# Minibinder design against an Anoxynatronum protein-tyrosine phosphatase

The target is a protein-tyrosine phosphatase from Anoxynatronum.

Target sequence: MKTILFVCTGNTCRSPMAAALLQGTLNRLGIGEDQISVLSAGIFASEGQPASFQAVEVMQEKELPLENHRSRRVTPRLLESADLIFTMTAAHRQSVLMMDAAAAGRVFTLTEYVTGDPEAGEVPDPFGGSVTVYRQTADYLETLIHQLALQLKERVVEGR

Starting binder sequence: NVIEEMREFLEEFLEEFREFLEERDIENADEIMEQLEKIFEQFLEFMEEILEEFDMSDESLFKLFKFFIFEFLAERFGDDEEAQEFFRKFLGI

Here is the predicted structure of the unmutated complex.
């Protein structure tokens, strides 16, 4: 069983959406939570906060509800438990590495990992924006997450 | 201790940034400064939690702190190029 952790700043926008998208995509591919567990956290997260109302709305449109999401902060235990850590930006990745240098082989920016392009962009922060901005971000995440899910499925099939 | 050093750093920032806003005749400067003071206190509280949970050197912790402050300021003032240059100069970036 593998544990995937998505990291952003506050764990109320990008990382909860990414986690919901990955879990939904893995379910459609026939991969259960007993094979791949998906979590999210924030570097500067307050504990127990709901996802932003815009993220909840957008994800409800995708039938991947977030109304029960509660934010959590990145901890040493959480970083240690994750087999792969995906950050929304290069800045987030650098922060994780400053917190736990031992994570270096397991932490990647999502865009670079999925595309293989070190100059690939980052997942934009929709904070402060309209539902439309959140939808654009969620749609972008969905394309990345679909590719990620296929890569993860191959690992499960190969037994890695 | 490193948290007190961070607080002193932020106090210097706030003093210089207030002068920056006043010299540019920025509307709502007092409101901006009040918001920054509240947010900076929250950042110091987060840094205390990180210090308690992670085994980091003071140097690494201060670098993480400056990184977070810059990320916040860059987002908050993203279309104000003069402010961005101020942040880079003050933070040593």
């Amino acid at each position: 069983m593998k544990t995937i952790l998505f990291v952003c700043t506050g764990n109320t926008c990008r990382s909860p959406m990414a986690a919901a998208l990955l879990q939904g995509t893995l379910n459609r591919l026939g991969i259960g939570e007993d094979q791949i567990s998906v979590l999210s956290a924030g570097i500067f997260a307050s504990e127990g906060q709901p996802a932003s109302f815009q993220a909840v709305e957008v994800m409800q449109e995708k039938e991947l509800p977030l109304e029960n999401h509660r934010s959590r902060r990145v901890t040493p235990r959480l970083l240690e438990s994750a087999d792969l850590i995906f950050t929304m930006t290069a800045a987030h990745r650098q922060s994780v590495l400053m917190m736990d240098a031992a994570a270096a082989g397991r932490v990647f920016t999502l865009t670079e990992y999925v595309t293989g392009d070190p100059e690939a962009g980052e997942v934009p922060d929709p904070f402060g924006g309209s539902v439309t901005v959140y939808r654009q971000t969620a749609d972008y995440l969905e394309t990345l997450i679909h590719q990620l899910a296929l890569q993860l499925k191959e690992r499960v099939v190969e037994g890695r | 201790n490193v948290i007190e050093e961070m607080r002193e750093f932020l106090e210097e920032f706030l003093e210089e940034f207030r002068e920056f806003l006043e010299e540019r005749d920025i509307e709502n400067a007092d409101e901006i400064m009040e918001q920054l003071e509240k947010i900076f206190e929250q950042f110091l509280e987060f840094m205390e939690e990180i210090l308690e949970e992670f085994d980091m050197s003071d140097e690494s912790l201060f670098k993480l702190f400056k990184f977070f402050i810059f990320e916040f300021l860059a987002e908050r003032f993203g279309d104000d190029e003069e402010a961005q240059e101020f942040f880079r100069k003050f933070l040593g970036i």

All structures and binding effects described here are computed, not measured.

## Step 1. Glu71Asp

Binder Glu71, on helix 3, rests against target Ala91. Shortening it to aspartate leaves predicted binding about the same, so the starting design stays. Asp71 hydrogen bonds to target Thr9, while binder Phe67 loses contact with Ala91; gain and loss may cancel.

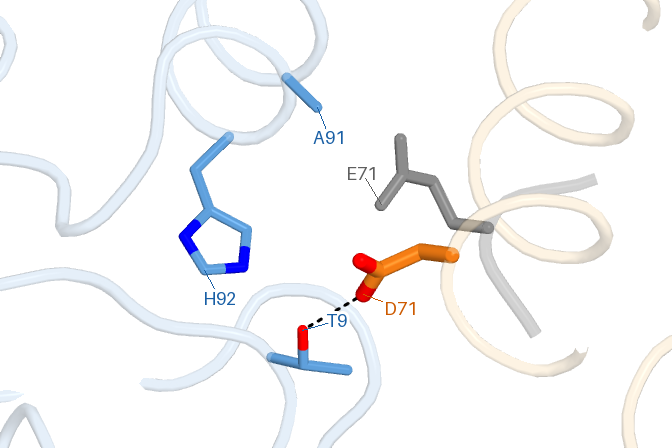
Glu71Asp near target Thr9, Ala91 and His92, with the old side chain gray, the new one orange and target residues blue. In every panel, a dashed line is a polar contact in that particular model; the discussion ignores those that don't recur across predictions.

## Step 2. Glu49Met + Ile50Gln + Glu53Asp + Phe68Tyr

Binder Glu49 and Glu53 form salt bridges with target Arg73, Ile50 touches target Met99, and Phe68 lies against target Ile43, Phe44 and Ser95. The combination scores below the starting design and is dropped. The binder cannot be placed reliably, so lost charge pairing and hydrophobic contact are only possible explanations.

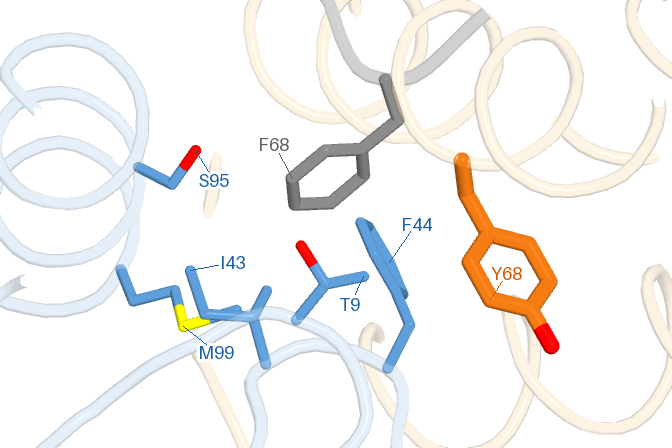
Phe68Tyr with target Ile43, Phe44 and Ser95.

## Step 3. Phe46Asn + Phe67Leu + Phe68Gln

Binder Phe46 touches target Phe44 and Ala45, Phe67 meets target Ala91 and Gln94, and Phe68 meets target Ile43, Phe44 and Ser95. Replacing these rings is predicted to stabilize the complex greatly, giving the best design so far.

Asn46 hydrogen bonds to target Arg73, and Gln68 to target Thr9 and Ser95, while both still touch Phe44. Leu67 keeps the old ring's partners. Smaller side chains may suit the polar rim around Phe44, though no change can be credited alone.

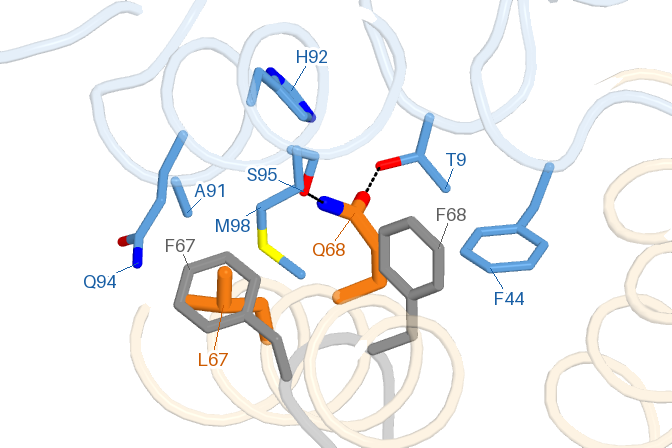
Phe68Gln and Phe67Leu with target Thr9, Phe44, Ala91, Gln94 and Ser95.

## Step 4. Leu64Gln + Leu67His + Glu75Arg

On binder helix 3, Leu64 contacts target Phe44, Ser95 and Met99, Leu67 contacts target Ala91 and Gln94, and Glu75 meets target Pro124 and Asp125. These changes are predicted to impair binding and are not kept.

Gln64 touches only target Met98 and His67 has no stable partner, although Arg75 retains a hydrogen bond to the Asp125 backbone. Losing the leucines' hydrophobic packing is a plausible cause.

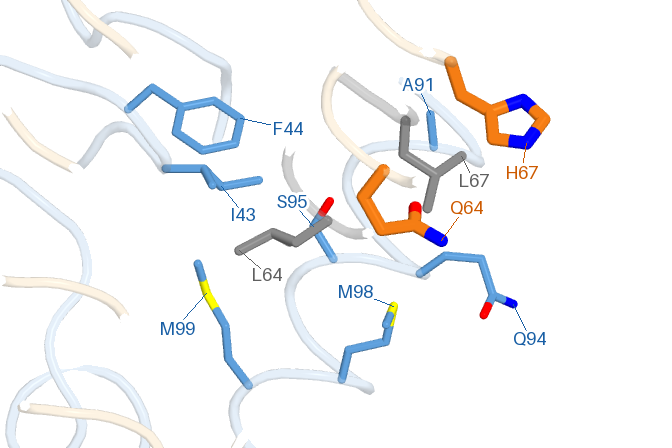
Leu64Gln and Leu67His with target Phe44, Gln94, Met98 and Met99.

## Step 5. Ile50Val

Binder Ile50, on helix 2, sits against target Phe44 and Met99. Valine scores above it and is carried forward. Val50 keeps only the Phe44 contact, and binder Gln68 now reaches target Ile43. A smaller hydrophobic side chain may let the helices settle more comfortably.

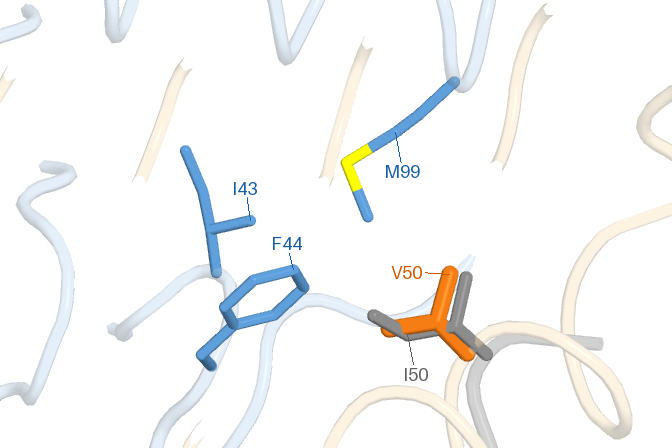
Ile50Val with target Ile43, Phe44 and Met99.

## Step 6. Phe43Met

Binder Phe43, on helix 2, touches target Thr9 and Phe44. Methionine is predicted to improve binding and joins the best design so far. Met43 stays on Phe44, and binder Gln35 gains contact with target Phe127 and Gly128, including a backbone hydrogen bond. Some contacts elsewhere disappear, but the flexible side chain may let the helix lean toward that loop.

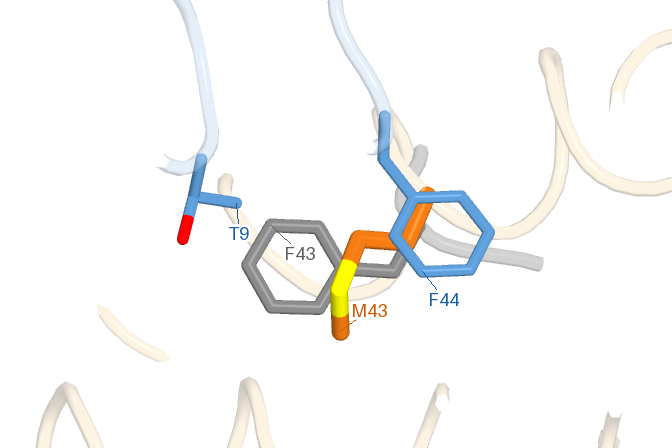
Phe43Met with target Thr9 and Phe44.

## Step 7. Glu71Asp

Binder Glu71 now forms a salt bridge with target Arg14, hydrogen bonds to His92 and touches Thr89 and Ala91. Aspartate scores about level with it and is not adopted. Asp71 preserves the Arg14 and His92 bonds, adds one to Thr89 and remains near the negative target Asp125. Either length of acid seems to serve.

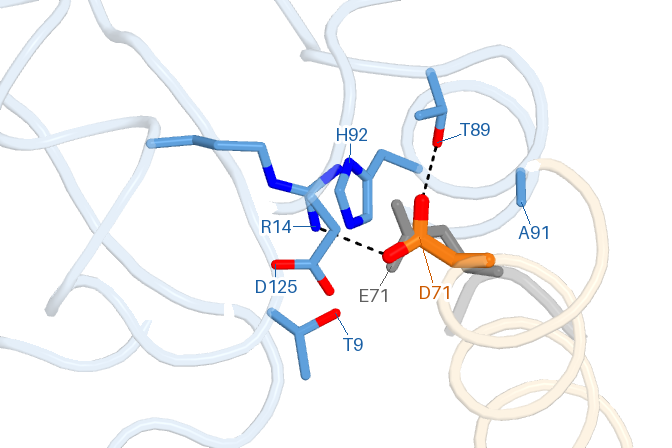
Glu71Asp with target Arg14, Thr89, His92 and Asp125.

## Step 8. Ile39Val + Asn46Phe + Glu49Gln

Binder Ile39 touches target Phe127, Asn46 hydrogen bonds to target Ser46, Arg73 and the Phe44 backbone, and Glu49 pairs with Arg73. The variant scores far below the best design so far and is discarded.

Phe46 lies against target Ile43 and Phe44 without those hydrogen bonds, Gln49 bonds to Arg73 without a charge, and Val39 and binder Gln35 leave Phe127. The weakened polar network probably contributes.

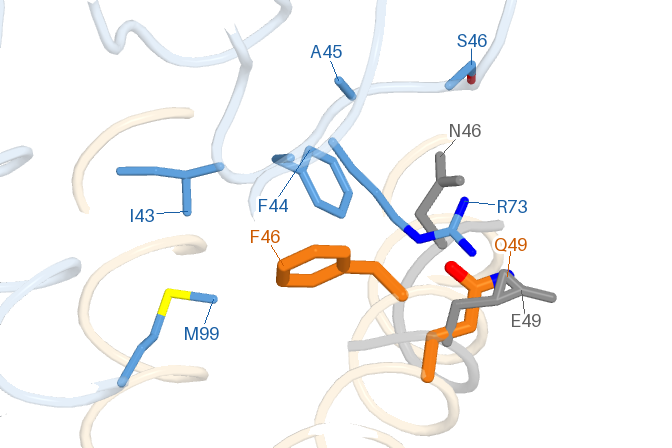
Asn46Phe and Glu49Gln with target Phe44, Ser46 and Arg73.

## Step 9. Glu53Asp

Binder Glu53, on helix 2, only grazes target Thr75 and Pro76. Aspartate is predicted to destabilize the complex, so glutamate stays. Asp53 makes similarly faint contacts, which do not explain the result. Farther away, binder Gln35 loses target Phe127 and Gly128, which may matter.

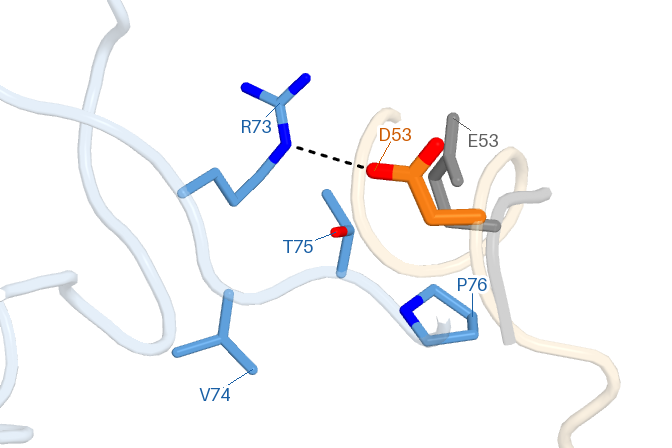
Glu53Asp with target Arg73, Val74, Thr75 and Pro76.

## Step 10. Gln35Met + Gln42Leu + Leu64Val + Glu71Lys

Binder Gln35 and Gln42 hydrogen bond to the target backbone at Gly128 and Phe44, respectively. Leu64 contacts target Ile43, Phe44, Ser95 and Met99, and Glu71 pairs with target Arg14. Together the changes are predicted to impair binding severely, and none is kept.

Met35 and Leu42 cannot make the backbone bonds, while Val64 retains most of its packing. Lys71 pairs with target Glu122 instead of Arg14, apparently too little compensation for the polar contacts lost.

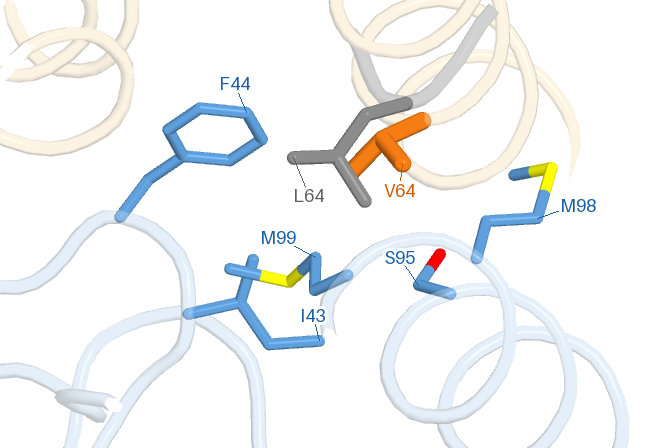
Leu64Val with target Ile43, Phe44, Ser95, Met98 and Met99.

## Step 11. Ile39Val

Binder Ile39, on helix 2, leans on target Phe127. Valine alone scores below the best design so far and is set aside. Val39 still touches the ring, but binder Gln35 loses its hold on target Phe127 and Gly128. Isoleucine's extra carbon may help position the helix against this loop.

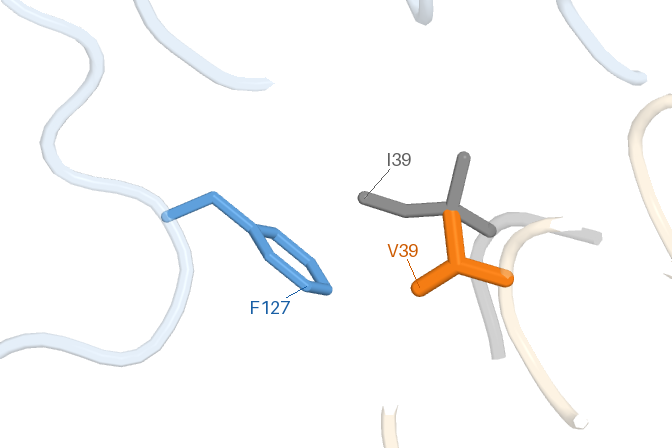
Ile39Val with target Phe127.

## Step 12. Gln42Leu + Phe54Leu + Leu61His

Binder Gln42 bonds to the backbone of target Phe44, Leu61 touches the same residue, and Phe54 covers target Val74, Thr75, Pro76, Leu79 and Met99. The set is predicted to destabilize the complex greatly and is dropped. No dependable binding arrangement emerges; weaker hydrophobic packing and a lost hydrogen bond are possible causes.

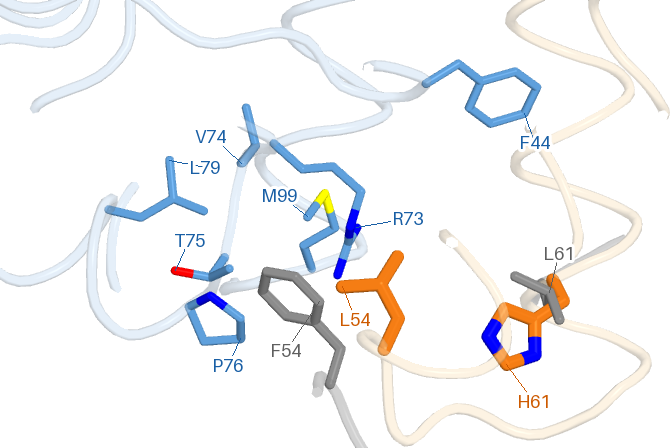
Phe54Leu and Leu61His with target Phe44, Pro76, Leu79 and Met99.

## Step 13. Gly78Arg

Gly78 lies in a binder loop with no lasting target contact. Arginine is predicted to impair binding, so glycine remains. Arg78 merely brushes target Glu122, and binder Gln35 loses target Phe127 and Gly128. The binder loop may need glycine's backbone freedom, though the contacts do not establish this.

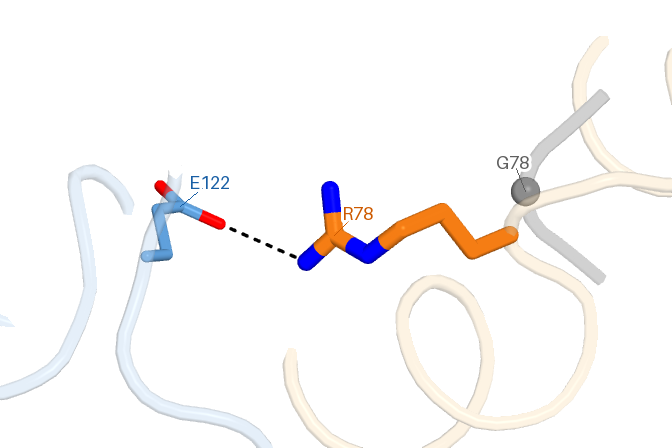
Gly78Arg with target Glu122.

## Step 14. Lys38Gln + Glu49Asp + Gln68Ile + Glu71Asp

Binder Lys38 has no stable partner, while Glu49 and Glu71 pair with target Arg73 and Arg14, respectively. Gln68 hydrogen bonds to target Thr9 and Ser95 and touches Ile43 and Phe44. This variant scores above the best design so far and replaces it.

Gln38 reaches target Phe127, Asp49 keeps its salt bridge, and Ile68 rests on Phe44 without glutamine's hydrogen bonds. Asp71 bonds to target Thr89 but loses Arg14. Packing against the target's rings may outweigh these losses, but the individual effects are unresolved.

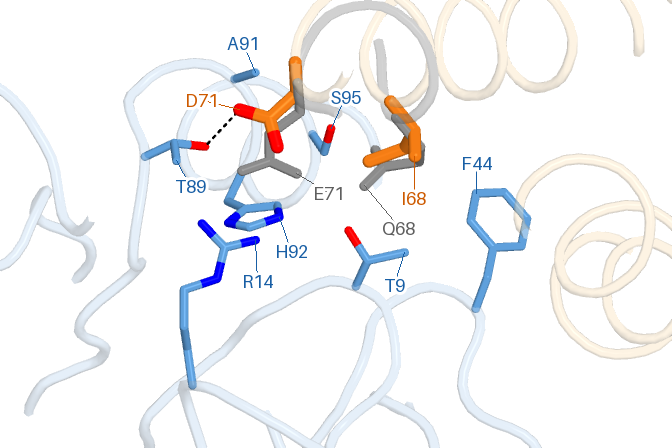
Glu71Asp and Gln68Ile with target Thr9, Arg14, Phe44 and Thr89.

## Step 15. Glu53Asp

Binder Glu53 now forms a salt bridge with target Arg73. Predicted binding is essentially unchanged with aspartate, which is not adopted. Asp53 trades the bridge for contact with target Pro76. The bridge appears dispensable here, perhaps because binder Asp49 also engages Arg73.

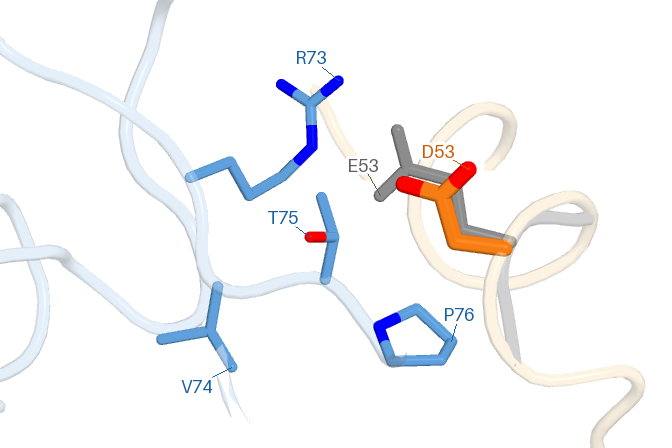
Glu53Asp with target Arg73 and Pro76.

## Step 16. Phe54Tyr

Binder Phe54, on helix 2, lies over target Val74, Thr75, Pro76, Leu79 and Met99. Adding a hydroxyl is predicted to destabilize the complex, so phenylalanine stays. Tyr54 hydrogen bonds to the backbone of Val74 and Thr75 but loses packing against Val74 and Leu79. Those bonds may not repay the cost of burying a polar group in a hydrophobic patch.

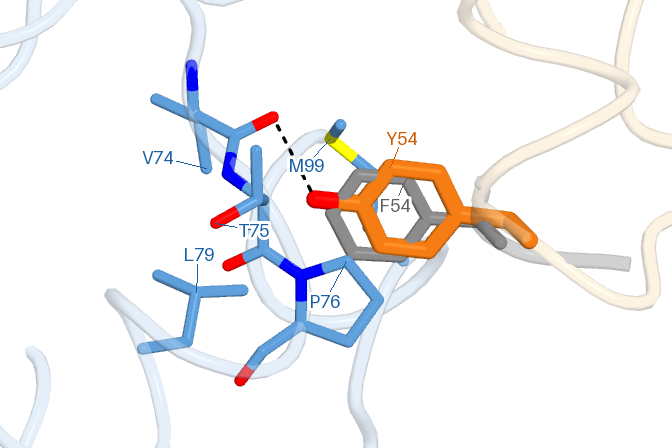
Phe54Tyr with target Val74, Thr75, Pro76, Leu79 and Met99.

## Step 17. Leu61Phe + Phe65Arg + Leu67Ile + Arg76Phe

Binder Leu61 and Phe65 contact target Phe44, Leu67 touches target Gln94, and Arg76 pairs with target Asp125 and bonds to the Phe127 backbone. The result scores far below the best design so far and is discarded. Its placement is too uncertain to assign contacts. A charge beside Phe44, crowding and the lost salt bridge could all contribute.

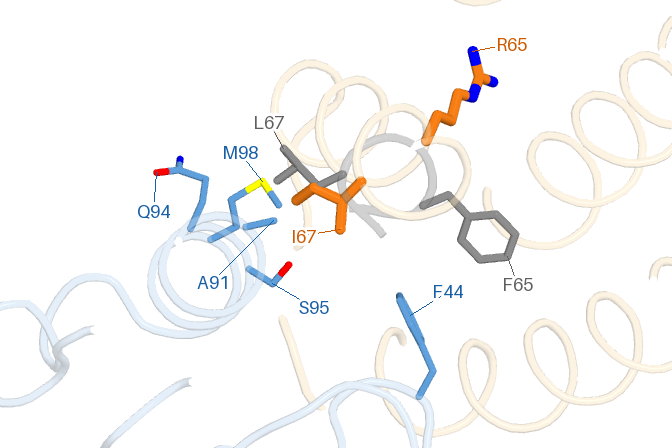
Leu67Ile and Phe65Arg with target Phe44, Ala91 and Gln94.

## Final design and what the target favors

The best design overall comes from step 14 and scores far above the start. It carries Lys38Gln + Phe43Met + Phe46Asn + Glu49Asp + Ile50Val + Phe67Leu + Phe68Ile + Glu71Asp.

Final binder sequence: NVIEEMREFLEEFLEEFREFLEERDIENADEIMEQLEQIFEQMLENMEDVLEEFDMSDESLFKLFKLIIFDFLAERFGDDEEAQEFFRKFLGI

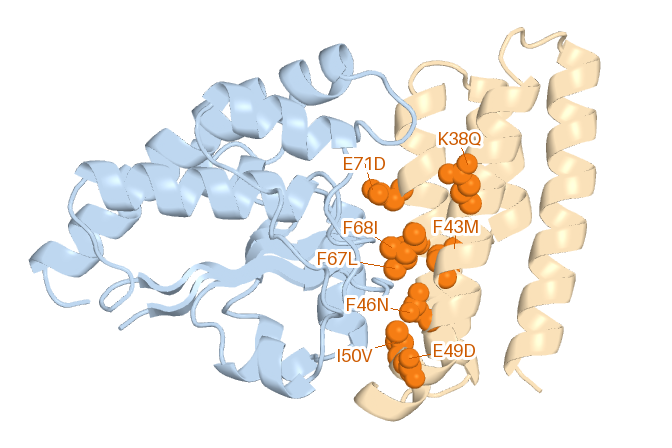
The final complex, with the target pale blue, the binder pale orange and side chains that differ from the start as orange spheres.

The predictions favor surrounding target Phe44 with hydrophobic, mostly nonaromatic side chains: binder Met43, Val50, Leu61, Leu64, Phe65 and Ile68, with Leu67 nearby on target Gln94. Binder Phe54 suits the patch around target Pro76 and Leu79, while Gln35, Gln38 and Ile39 meet target Phe127. Single changes support Ile39, Met43, Val50 and Phe54; the others rest on combined changes and modelled contacts.

At the polar rim, the favored design uses binder Gln42 and Asn46 for hydrogen bonds, an acid at 49 for target Arg73, either acid at 71 near target Thr89, and Arg76 for target Asp125.

In the binder, the predictions argue against tyrosine at 54, valine at 39 and arginine at 78, and aspartate at 53 is neutral at best. They also disfavor combinations that restore phenylalanine at 46, reverse the charge at 71, or put polar side chains at 61, 64 or 65.